A tyrosine sits partway along a helix of PSF1, a subunit of the GINS DNA replication complex, here from Xenopus laevis. Its ring offers a flat surface to lean on, and its hydroxyl offers a hydrogen bond. An 85-residue minibinder was modelled against the surrounding site.

Target sequence: MFCEKAIELIRELQRASDGQLPAFNEDGIRQILEEMKALYEQNQADVNEAKTEGRSDLIPTIKFRHCCLLRNRRCIVAYLYDRLLRIRALRWEYGSVLPSALRFHMSTEEMDWFNQYKRSLATYMRSLGGEEGLDITQDMKPPKSLYIEVRCLRDYGEFEIDDGTTILLKKNSQHFLPRWKCEQLIRQGVLEHVLS

Starting binder: ARMLLLILSFLAQQITMLQEMIDALKEFRRDRRRRRRRRGRGRGSDRERREEREIEELLEAFERYRDELRIEFGITMKRYVRASA

Folding the sequences together gives this model.
């Protein structure tokens, strides 16, 4: 069955959905990448055969494998992205230094990302509090202070929020969105801040 | 930095294989069109038109994905250069 390993990867993450970070599944990623490589090679062979032998009957099979390849890619991206969101939440829960147990669950790339995130957060906190800075994570306030509830006042179209995520802003739809992303649209009269 | 180099190598290989398939499909389409003209058929069959559309759709899907991989390669290359400097 195609994409079984990718589905398994997503299910692993869903089982741990309540703020836990399971160990990074390097073997699962590797197996999915090997499946993708095989799909590419089979497609390359079939494309060449279709060209050489004039076999247009191979095109539907090539298209199906391409869809499987795209599905595998989406699962890997979703896995990695969801883990980064969980790691981001850990900065707010545990502060700058993560327990060693959590660090053992993280890949080298995830740890590098976390360190970059820490620097960005420190810079932002300094900009809020002037020369001394302000540590908003020390107050144990929920991250929702960075997100606001907004209502769309008119159709706007697609709007990019986080790291390539796009939502459709339709009249009367409500969203929880990052404050810095909403400020320009609120000023323009596209969005309104729902009372807080 | 070593992981970024592996990712770049993987992306480059994928882009190259995909481009080769795109080129082959374009040649396949061209050869089919040439053979149809040579036969001098008074009417193209519904089967032949459907097959042509399927080839076109596959080419568009391959080109879209190739373009996505090229963007990812550029982003990853920038990260690699920064990590290596």
């Amino acid at each position: 069955m195609f994409c079984e390993k990718a589905i398994e990867l997503i299910r692993e993450l869903q089982r741990a959905s309540d703020g836990q970070l399971p160990a990074f599944n390097e073997d699962g990623i590797r197996q999915i990448l090997e499946e993708m490589k095989a799909l590419y090679e089979q497609n390359q062979a079939d494309v060449n055969e279709a060209k050489t032998e004039g076999r247009s009957d191979l095109i539907p099979t090539i298209k199906f494998r391409h869809c499987c390849l795209l599905r595998n890619r989406r699962c890997i991206v979703a896995y990695l992205y969801d883990r980064l969101l969980r790691i981001r939440a850990l900065r707010w829960e545990y502060g700058s230094v993560l327990p060693s147990a959590l660090r053992f669950h993280m890949s080298t790339e995830e740890m590098d990302w976390f360190n970059q995130y820490k620097r960005s957060l420190a810079t932002y906190m300094r900009s809020l509090g002037g020369e001394e800075g302000l540590d908003i994570t020390q107050d144990m306030k929920p991250p929702k202070s960075l997100y606001i509830e907004v209502r769309c006042l008119r159709d706007y179209g697609e709007f990019e929020i986080d790291d390539g995520t796009t939502i459709l802003l339709k009249k009367n739809s409500q969203h929880f969105l990052p404050r810095w992303k909403c400020e320009q649209l609120i000023r323009q009269g596209v969005l309104e801040h729902v009372l807080s | 930095a070593r992981m970024l180099l592996l990712i770049l190598s993987f992306l480059a290989q994928q882009i190259t294989m995909l481009q080769e398939m795109i080129d082959a499909l374009k040649e396949f389409r061209r050869d089919r069109r040439r053979r149809r003209r040579r036969r001098g058929r008074g009417r193209g069959s519904d089967r032949e038109r459907r097959e042509e559309r399927e080839i076109e759709e596959l080419l568009e899907a391959f080109e879209r994905y190739r373009d996505e991989l090229r963007i990812e390669f550029g982003i990853t290359m920038k990260r690699y250069v920064r990590a290596s400097a």

The binder's first helix ran past that tyrosine, target Y40, toward a loop at target G54. Its second helix followed the target from S56 to R73. All structures, and all verdicts on whether binding rose, fell or held, were computed rather than measured. Substitutions always refer to binder positions.

## Candidate 1: larger aromatics

F to W at position 10 and F to Y at position 28: probably a neutral change, by prediction. The tryptophan lost the contact binder F10 had made with target L33. Binder Y28 stayed against target A50, K51, G54 and S56 and added a hydrogen bond to the S56 backbone. Neither substitution was kept.

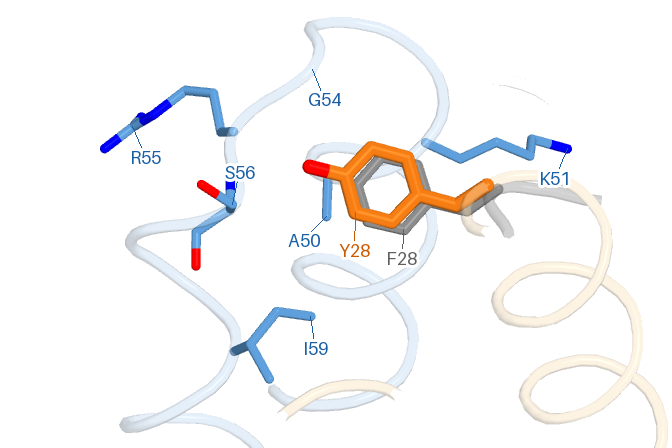
F to Y at position 28, with the old side chain gray, the new one orange and target residues including A50, K51, G54 and S56 blue. In every panel, a dashed line is a polar contact in that particular model; some don't hold up in repeat predictions, and the text doesn't count them.

## Candidate 2: one hydroxyl

Introduced alone into the starting design, F to Y at position 28 produced no net change in predicted binding. The hydrogen bond to the target S56 backbone appeared again. A hydroxyl must give up water to make such a bond, which may have cancelled the benefit. The starting design stayed.

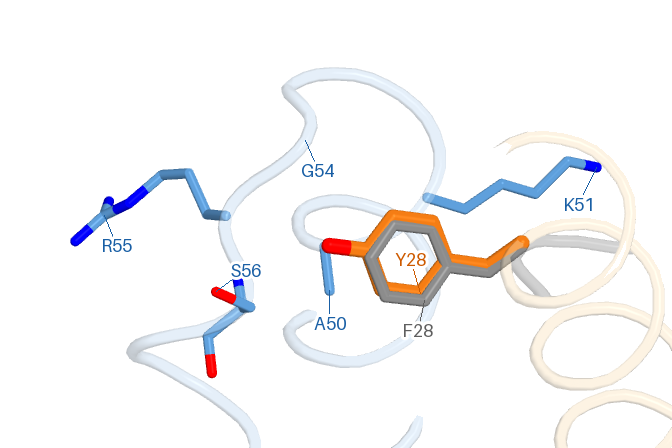
F to Y at position 28 near target A50, K51 and S56, with the old binder overlaid on the new pose.

## Candidate 3: positions 17 and 28

In this model, M to F at position 17 with F to Y at position 28 appeared to weaken binding. Binder M17 had rested on target Y40, while F17 also reached E41 and Q44. Binder Y28 made its backbone hydrogen bond, but the distant salt bridge between binder E72 and target R73 disappeared, possibly outweighing the added contacts. The pair was dropped.

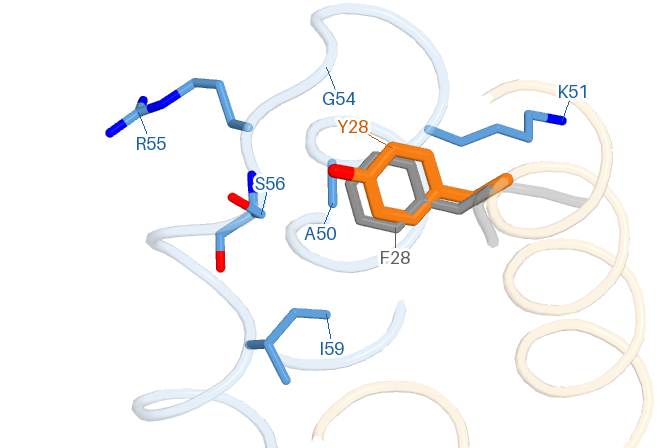
F to Y at position 28 beside target A50, K51, G54 and S56.

## Candidate 4: shifting charge

L to R at position 6, E to N at position 20 and E to Q at position 54: probably a slightly better binder, as modelled. Position 6 had no lasting contact either way, position 20 went from hydrogen bonding with target Q44 to grazing it, and position 54 still only brushed target I59 and P60. These contacts did not explain the gain, though a more positive charge might have contributed. This became the best design so far.

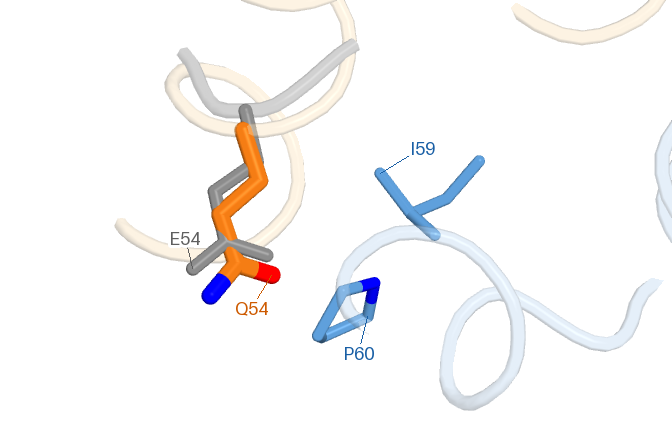
E to Q at position 54 near target I59 and P60.

## Candidate 5: a shorter acid

Introduced into the best design so far, E to D at position 52 left predicted binding about the same. Neither acid engaged the target steadily, which likely explained the indifference, although binder Q14 lost its hydrogen bond to target Y40. The substitution was not kept.

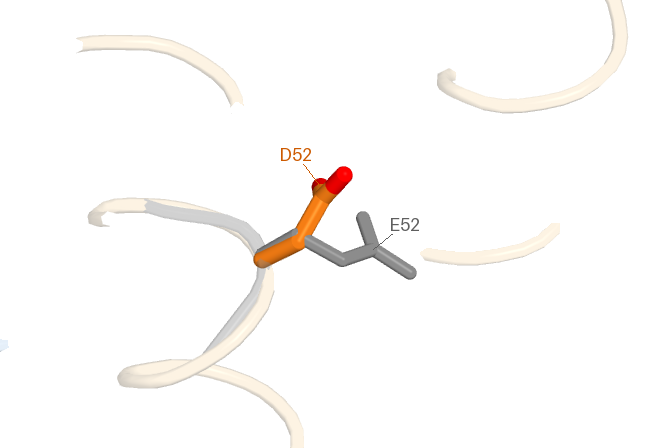
E to D at position 52, with the old binder overlaid on the new pose and no target residue near enough to draw.

## Candidate 6: positions 14 and 17

In this model, Q to K at position 14 with M to Y at position 17 appeared to leave binding no better or worse. Binder K14 touched target Y40 without glutamine's hydrogen bond, and position 17 moved from target Y40 to Q44. New salt bridges, from binder R64 to target E160 and binder E68 to target R74, may have compensated. Neither substitution went forward.

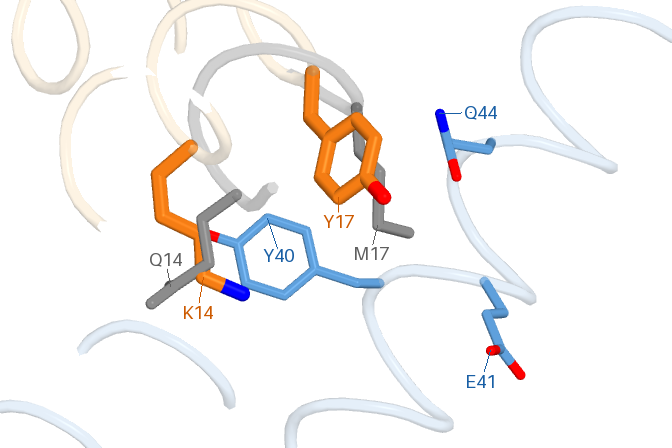
M to Y at position 17 and Q to K at position 14 beside target Y40, E41 and Q44.

## Candidate 7: aliphatic side chains

L to I at position 25, E to L at position 51 and Y to I at position 65: probably a far worse binder, by prediction. The binder could no longer be placed reliably, so its new contacts were unknown. Previously, binder L25 had grazed target V47 and I59, binder E51 had hydrogen bonded to target S56, and binder Y65 had covered target H66, L69, L70 and R73. Losing the polar bond or the broad ring could have mattered, as could isoleucine's different shape at position 25. All were discarded.

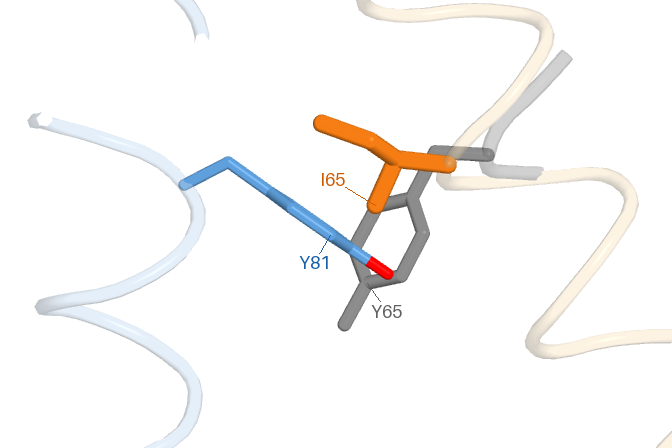
Y to I at position 65 with target Y81, the old binder overlaid on the new pose.

## Candidate 8: flexible side chains

Introduced into the best design so far, F to M at position 28, Q to E at position 54 and Y to Q at position 65 produced a loss in predicted binding. Binder M28 held target A50 and K51 but missed G54 and S56. Binder Q65 held target H66 and L70 but missed L69 and R73. Position 54 remained marginal. Flexible chains seemed to cover these patches less well than rings, though no single cause was isolated. The set was dropped.

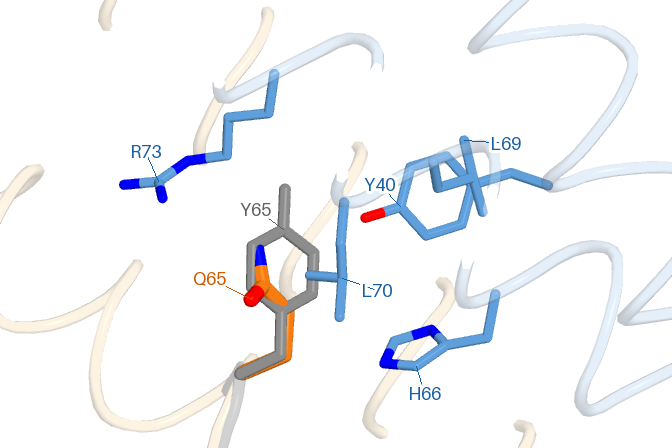
Y to Q at position 65 among target H66, L69, L70 and R73.

## Candidate 9: branching and bulk

In this model, L to I at position 25 with I to F at position 55 appeared to leave binding far weaker. Binder I25 settled against target V47, and binder F55 added target S56 to its I59 contact. However, binder M21, E27 and F28 lost their packing against target Y40, K51 and A50 respectively, suggesting that the new shapes had nudged the first helix. Neither was kept.

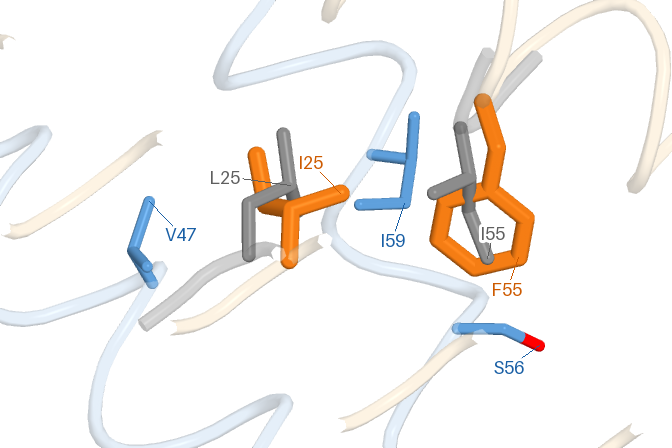
I to F at position 55 and L to I at position 25 near target V47, S56 and I59.

## Candidate 10: polar side chains

M to N at position 21, F to H at position 28 and E to S at position 57: probably a far worse binder, as computed. Binder M21 had nestled among target Y40, N43, Q44 and V47, whereas asparagine hydrogen bonded to Q44 and the Y40 backbone. Binder H28 reached only target A50 and K51, and the salt bridges to target K51 and K63 vanished. The new hydrogen bonds apparently could not repay these losses, and the candidate was dropped.

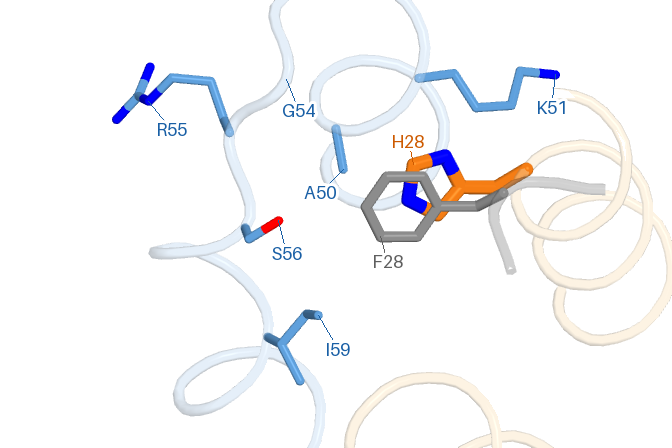
F to H at position 28 near target A50, K51, G54 and S56.

## Candidate 11: small alcohols

Introduced into the best design so far, I to S at position 55 and E to T at position 68 produced no net change in modelled binding. Serine still touched target I59, and position 68 gave up only a glancing contact with target R73. Neither position seemed to need a large side chain. The substitutions were not kept.

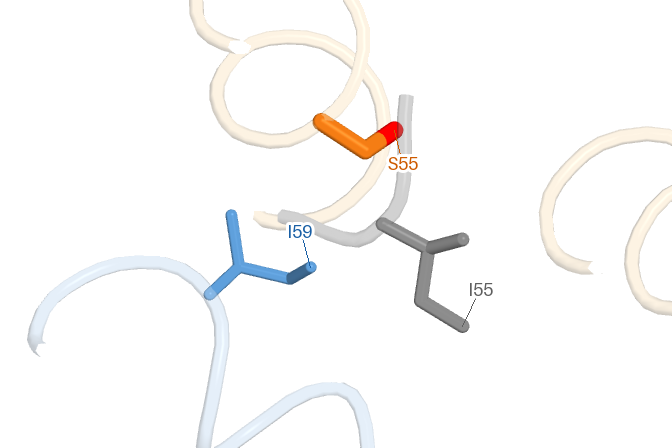
I to S at position 55 beside target I59.

## Candidate 12: replacing charges

In this model, R to Y at position 35, E to W at position 57 and E to Q at position 68 appeared to weaken binding. Positions 35 and 68 had little or no target contact before or after. Binder W57 lay against target K63 but could not pair with its charge as glutamate had, making the lost salt bridge a plausible cause. None went forward.

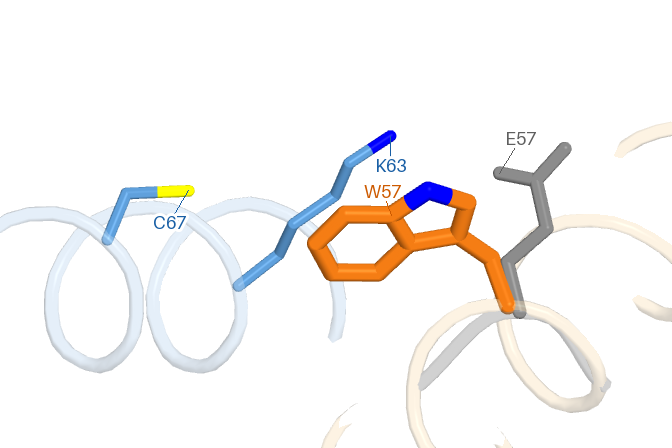
E to W at position 57 near target K63 and C67, with the old binder overlaid on the new pose.

## Candidate 13: position 17 alone

M to F at position 17: probably a better binder, by prediction. Where methionine had met only target Y40, the ring also spread over E41 and Q44, and binder F10 picked up target M36. A flat ring plausibly suited the tyrosine and the carbon stems of its polar neighbours. The same substitution had been part of the unfavourable candidate 3, so its value seemed to depend on context. This became the best design so far.

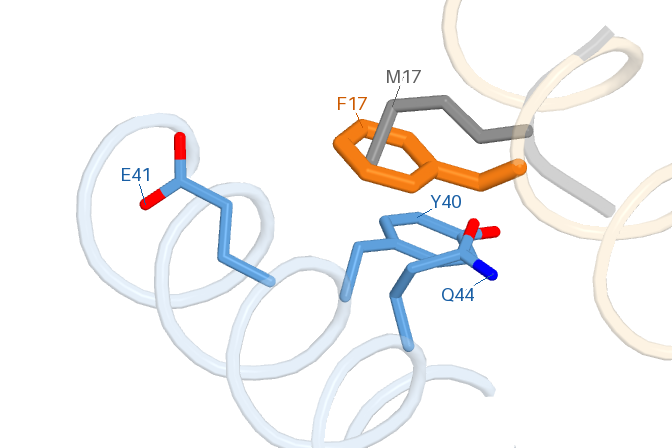
M to F at position 17 against target Y40, E41 and Q44.

## Candidate 14: an isomer and an amide

Introduced into the best design so far, L to I at position 18 and E to Q at position 72 produced a large loss in predicted binding. Binder L18 had pressed against target Y40, which isoleucine, branching nearer the backbone, only skimmed. Neutral Q72 lost the salt bridge to target R73. Binder M3 also let go of target E109, and binder F10 of target L33 and M36. Either substitution could have been responsible, and both were discarded.

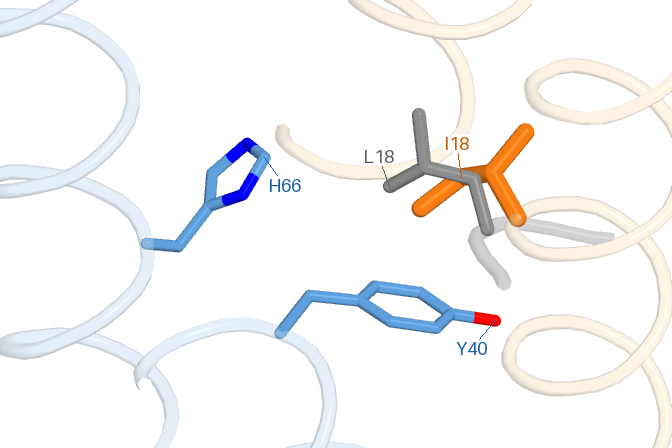
L to I at position 18 near target Y40 and H66.

## Candidate 15: positions 13 and 28

In this model, Q to M at position 13 with F to Y at position 28 appeared to strengthen binding. Binder Q13 had made no lasting contact, but methionine reached target K37, plausibly using the lysine's hydrocarbon stem. Position 28 traded packing against target S56 for a hydrogen bond to its backbone. Tyrosine's earlier neutrality pointed toward methionine, but the background had changed and M13 was never tested alone. The pair joined the best design so far.

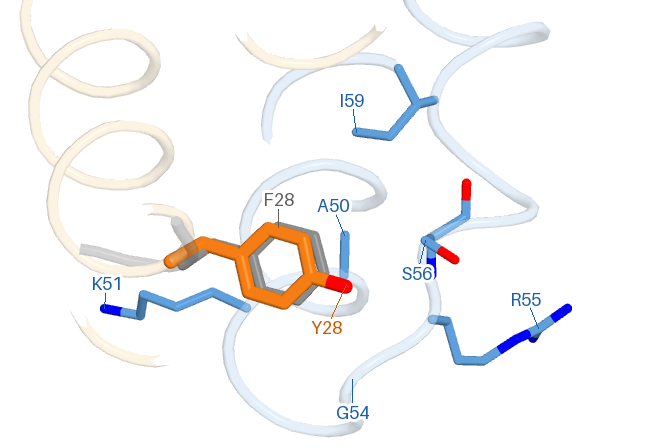
F to Y at position 28 alongside target A50, K51, G54 and S56.

## Candidate 16: nonpolar side chains

Q to M at position 14, Y to I at position 28 and R to L at position 47: probably a worse binder, as modelled. Binder M14 touched target Y40 without the hydrogen bond, and binder I28 reached only target A50 and K51. Target S56 lost its hydrogen bonds from binder positions 28 and 51. Position 47 never engaged steadily, so the other substitutions were likelier causes. None was kept.

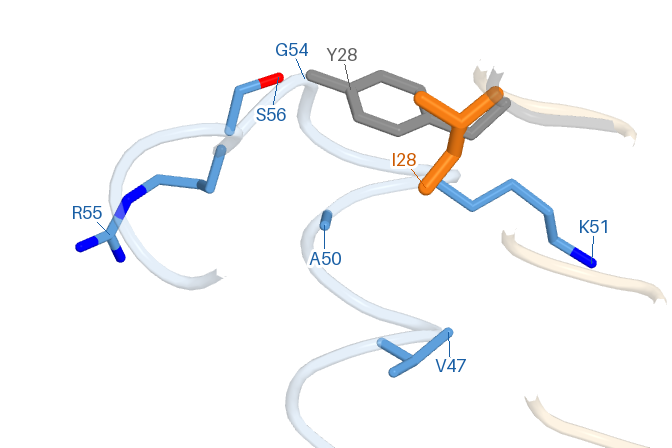
Y to I at position 28 near target V47, A50, K51 and S56.

## Candidate 17: positions 6, 27 and 58

Introduced into the best design so far, R to H at position 6, E to Q at position 27 and L to V at position 58 produced no net change in predicted binding. Position 6 stayed peripheral. Binder Q27 touched target K51 without the salt bridge, and binder V58 kept target K63 but lost I59 and I62. Binder Y28 gained packing against target S56, though that hardly explained the tolerance. The substitutions were not kept.

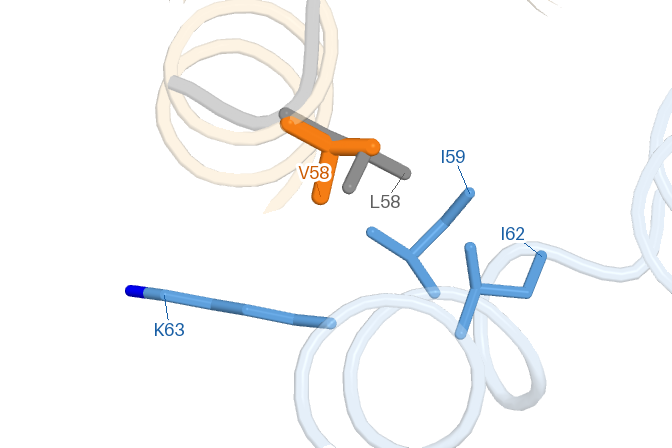
L to V at position 58 near target I59, I62 and K63.

## The resulting design

The overall best was candidate 15: ARMLLRILSFLAMQITFLQNMIDALKEYRRDRRRRRRRRGRGRGSDRERREERQIEELLEAFERYRDELRIEFGITMKRYVRASA

It carried R6, M13, F17, N20, Y28 and Q54 as substitutions. Its interface was modelled with confidence, and its predicted binding was far better than the starting design's.

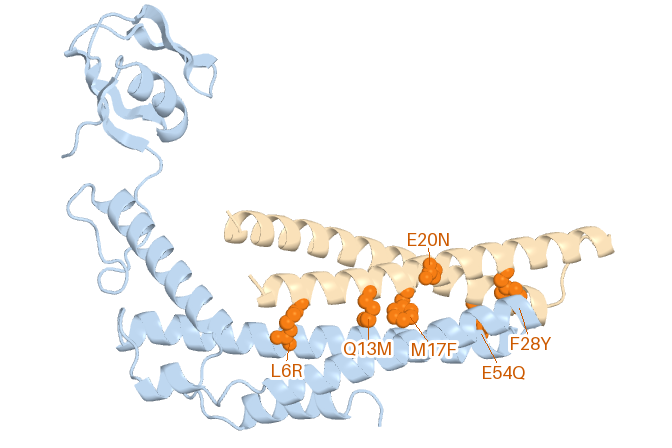
The final complex, with the target pale blue, the binder pale orange and side chains that differ from the start as orange spheres.

## What this target wanted

The predictions favored a largely nonpolar surface around target Y40, built from binder F17, L18 and M21, with Q14 supplying a hydrogen bond and M13 reaching target K37. They also favored aromatic rings on either side: F or Y at binder position 28 by the target's G54 loop, and Y at position 65 across target H66 to R73. On the binder's second helix, the preferred pattern was glutamate at positions 51, 57 and 72, facing target S56, K63 and R73 respectively.

Binder positions 27, 52, 55, 58 and 68 tolerated some smaller or uncharged replacements. The predictions argued against isoleucine at 18 or 25, a short polar residue at 21, a bulky ring at 55, nonaromatic residues at 28 or 65, and removing the acids at 51, 57 or 72. Those warnings all came from combined substitutions, so each marked a suspect rather than a proven cause.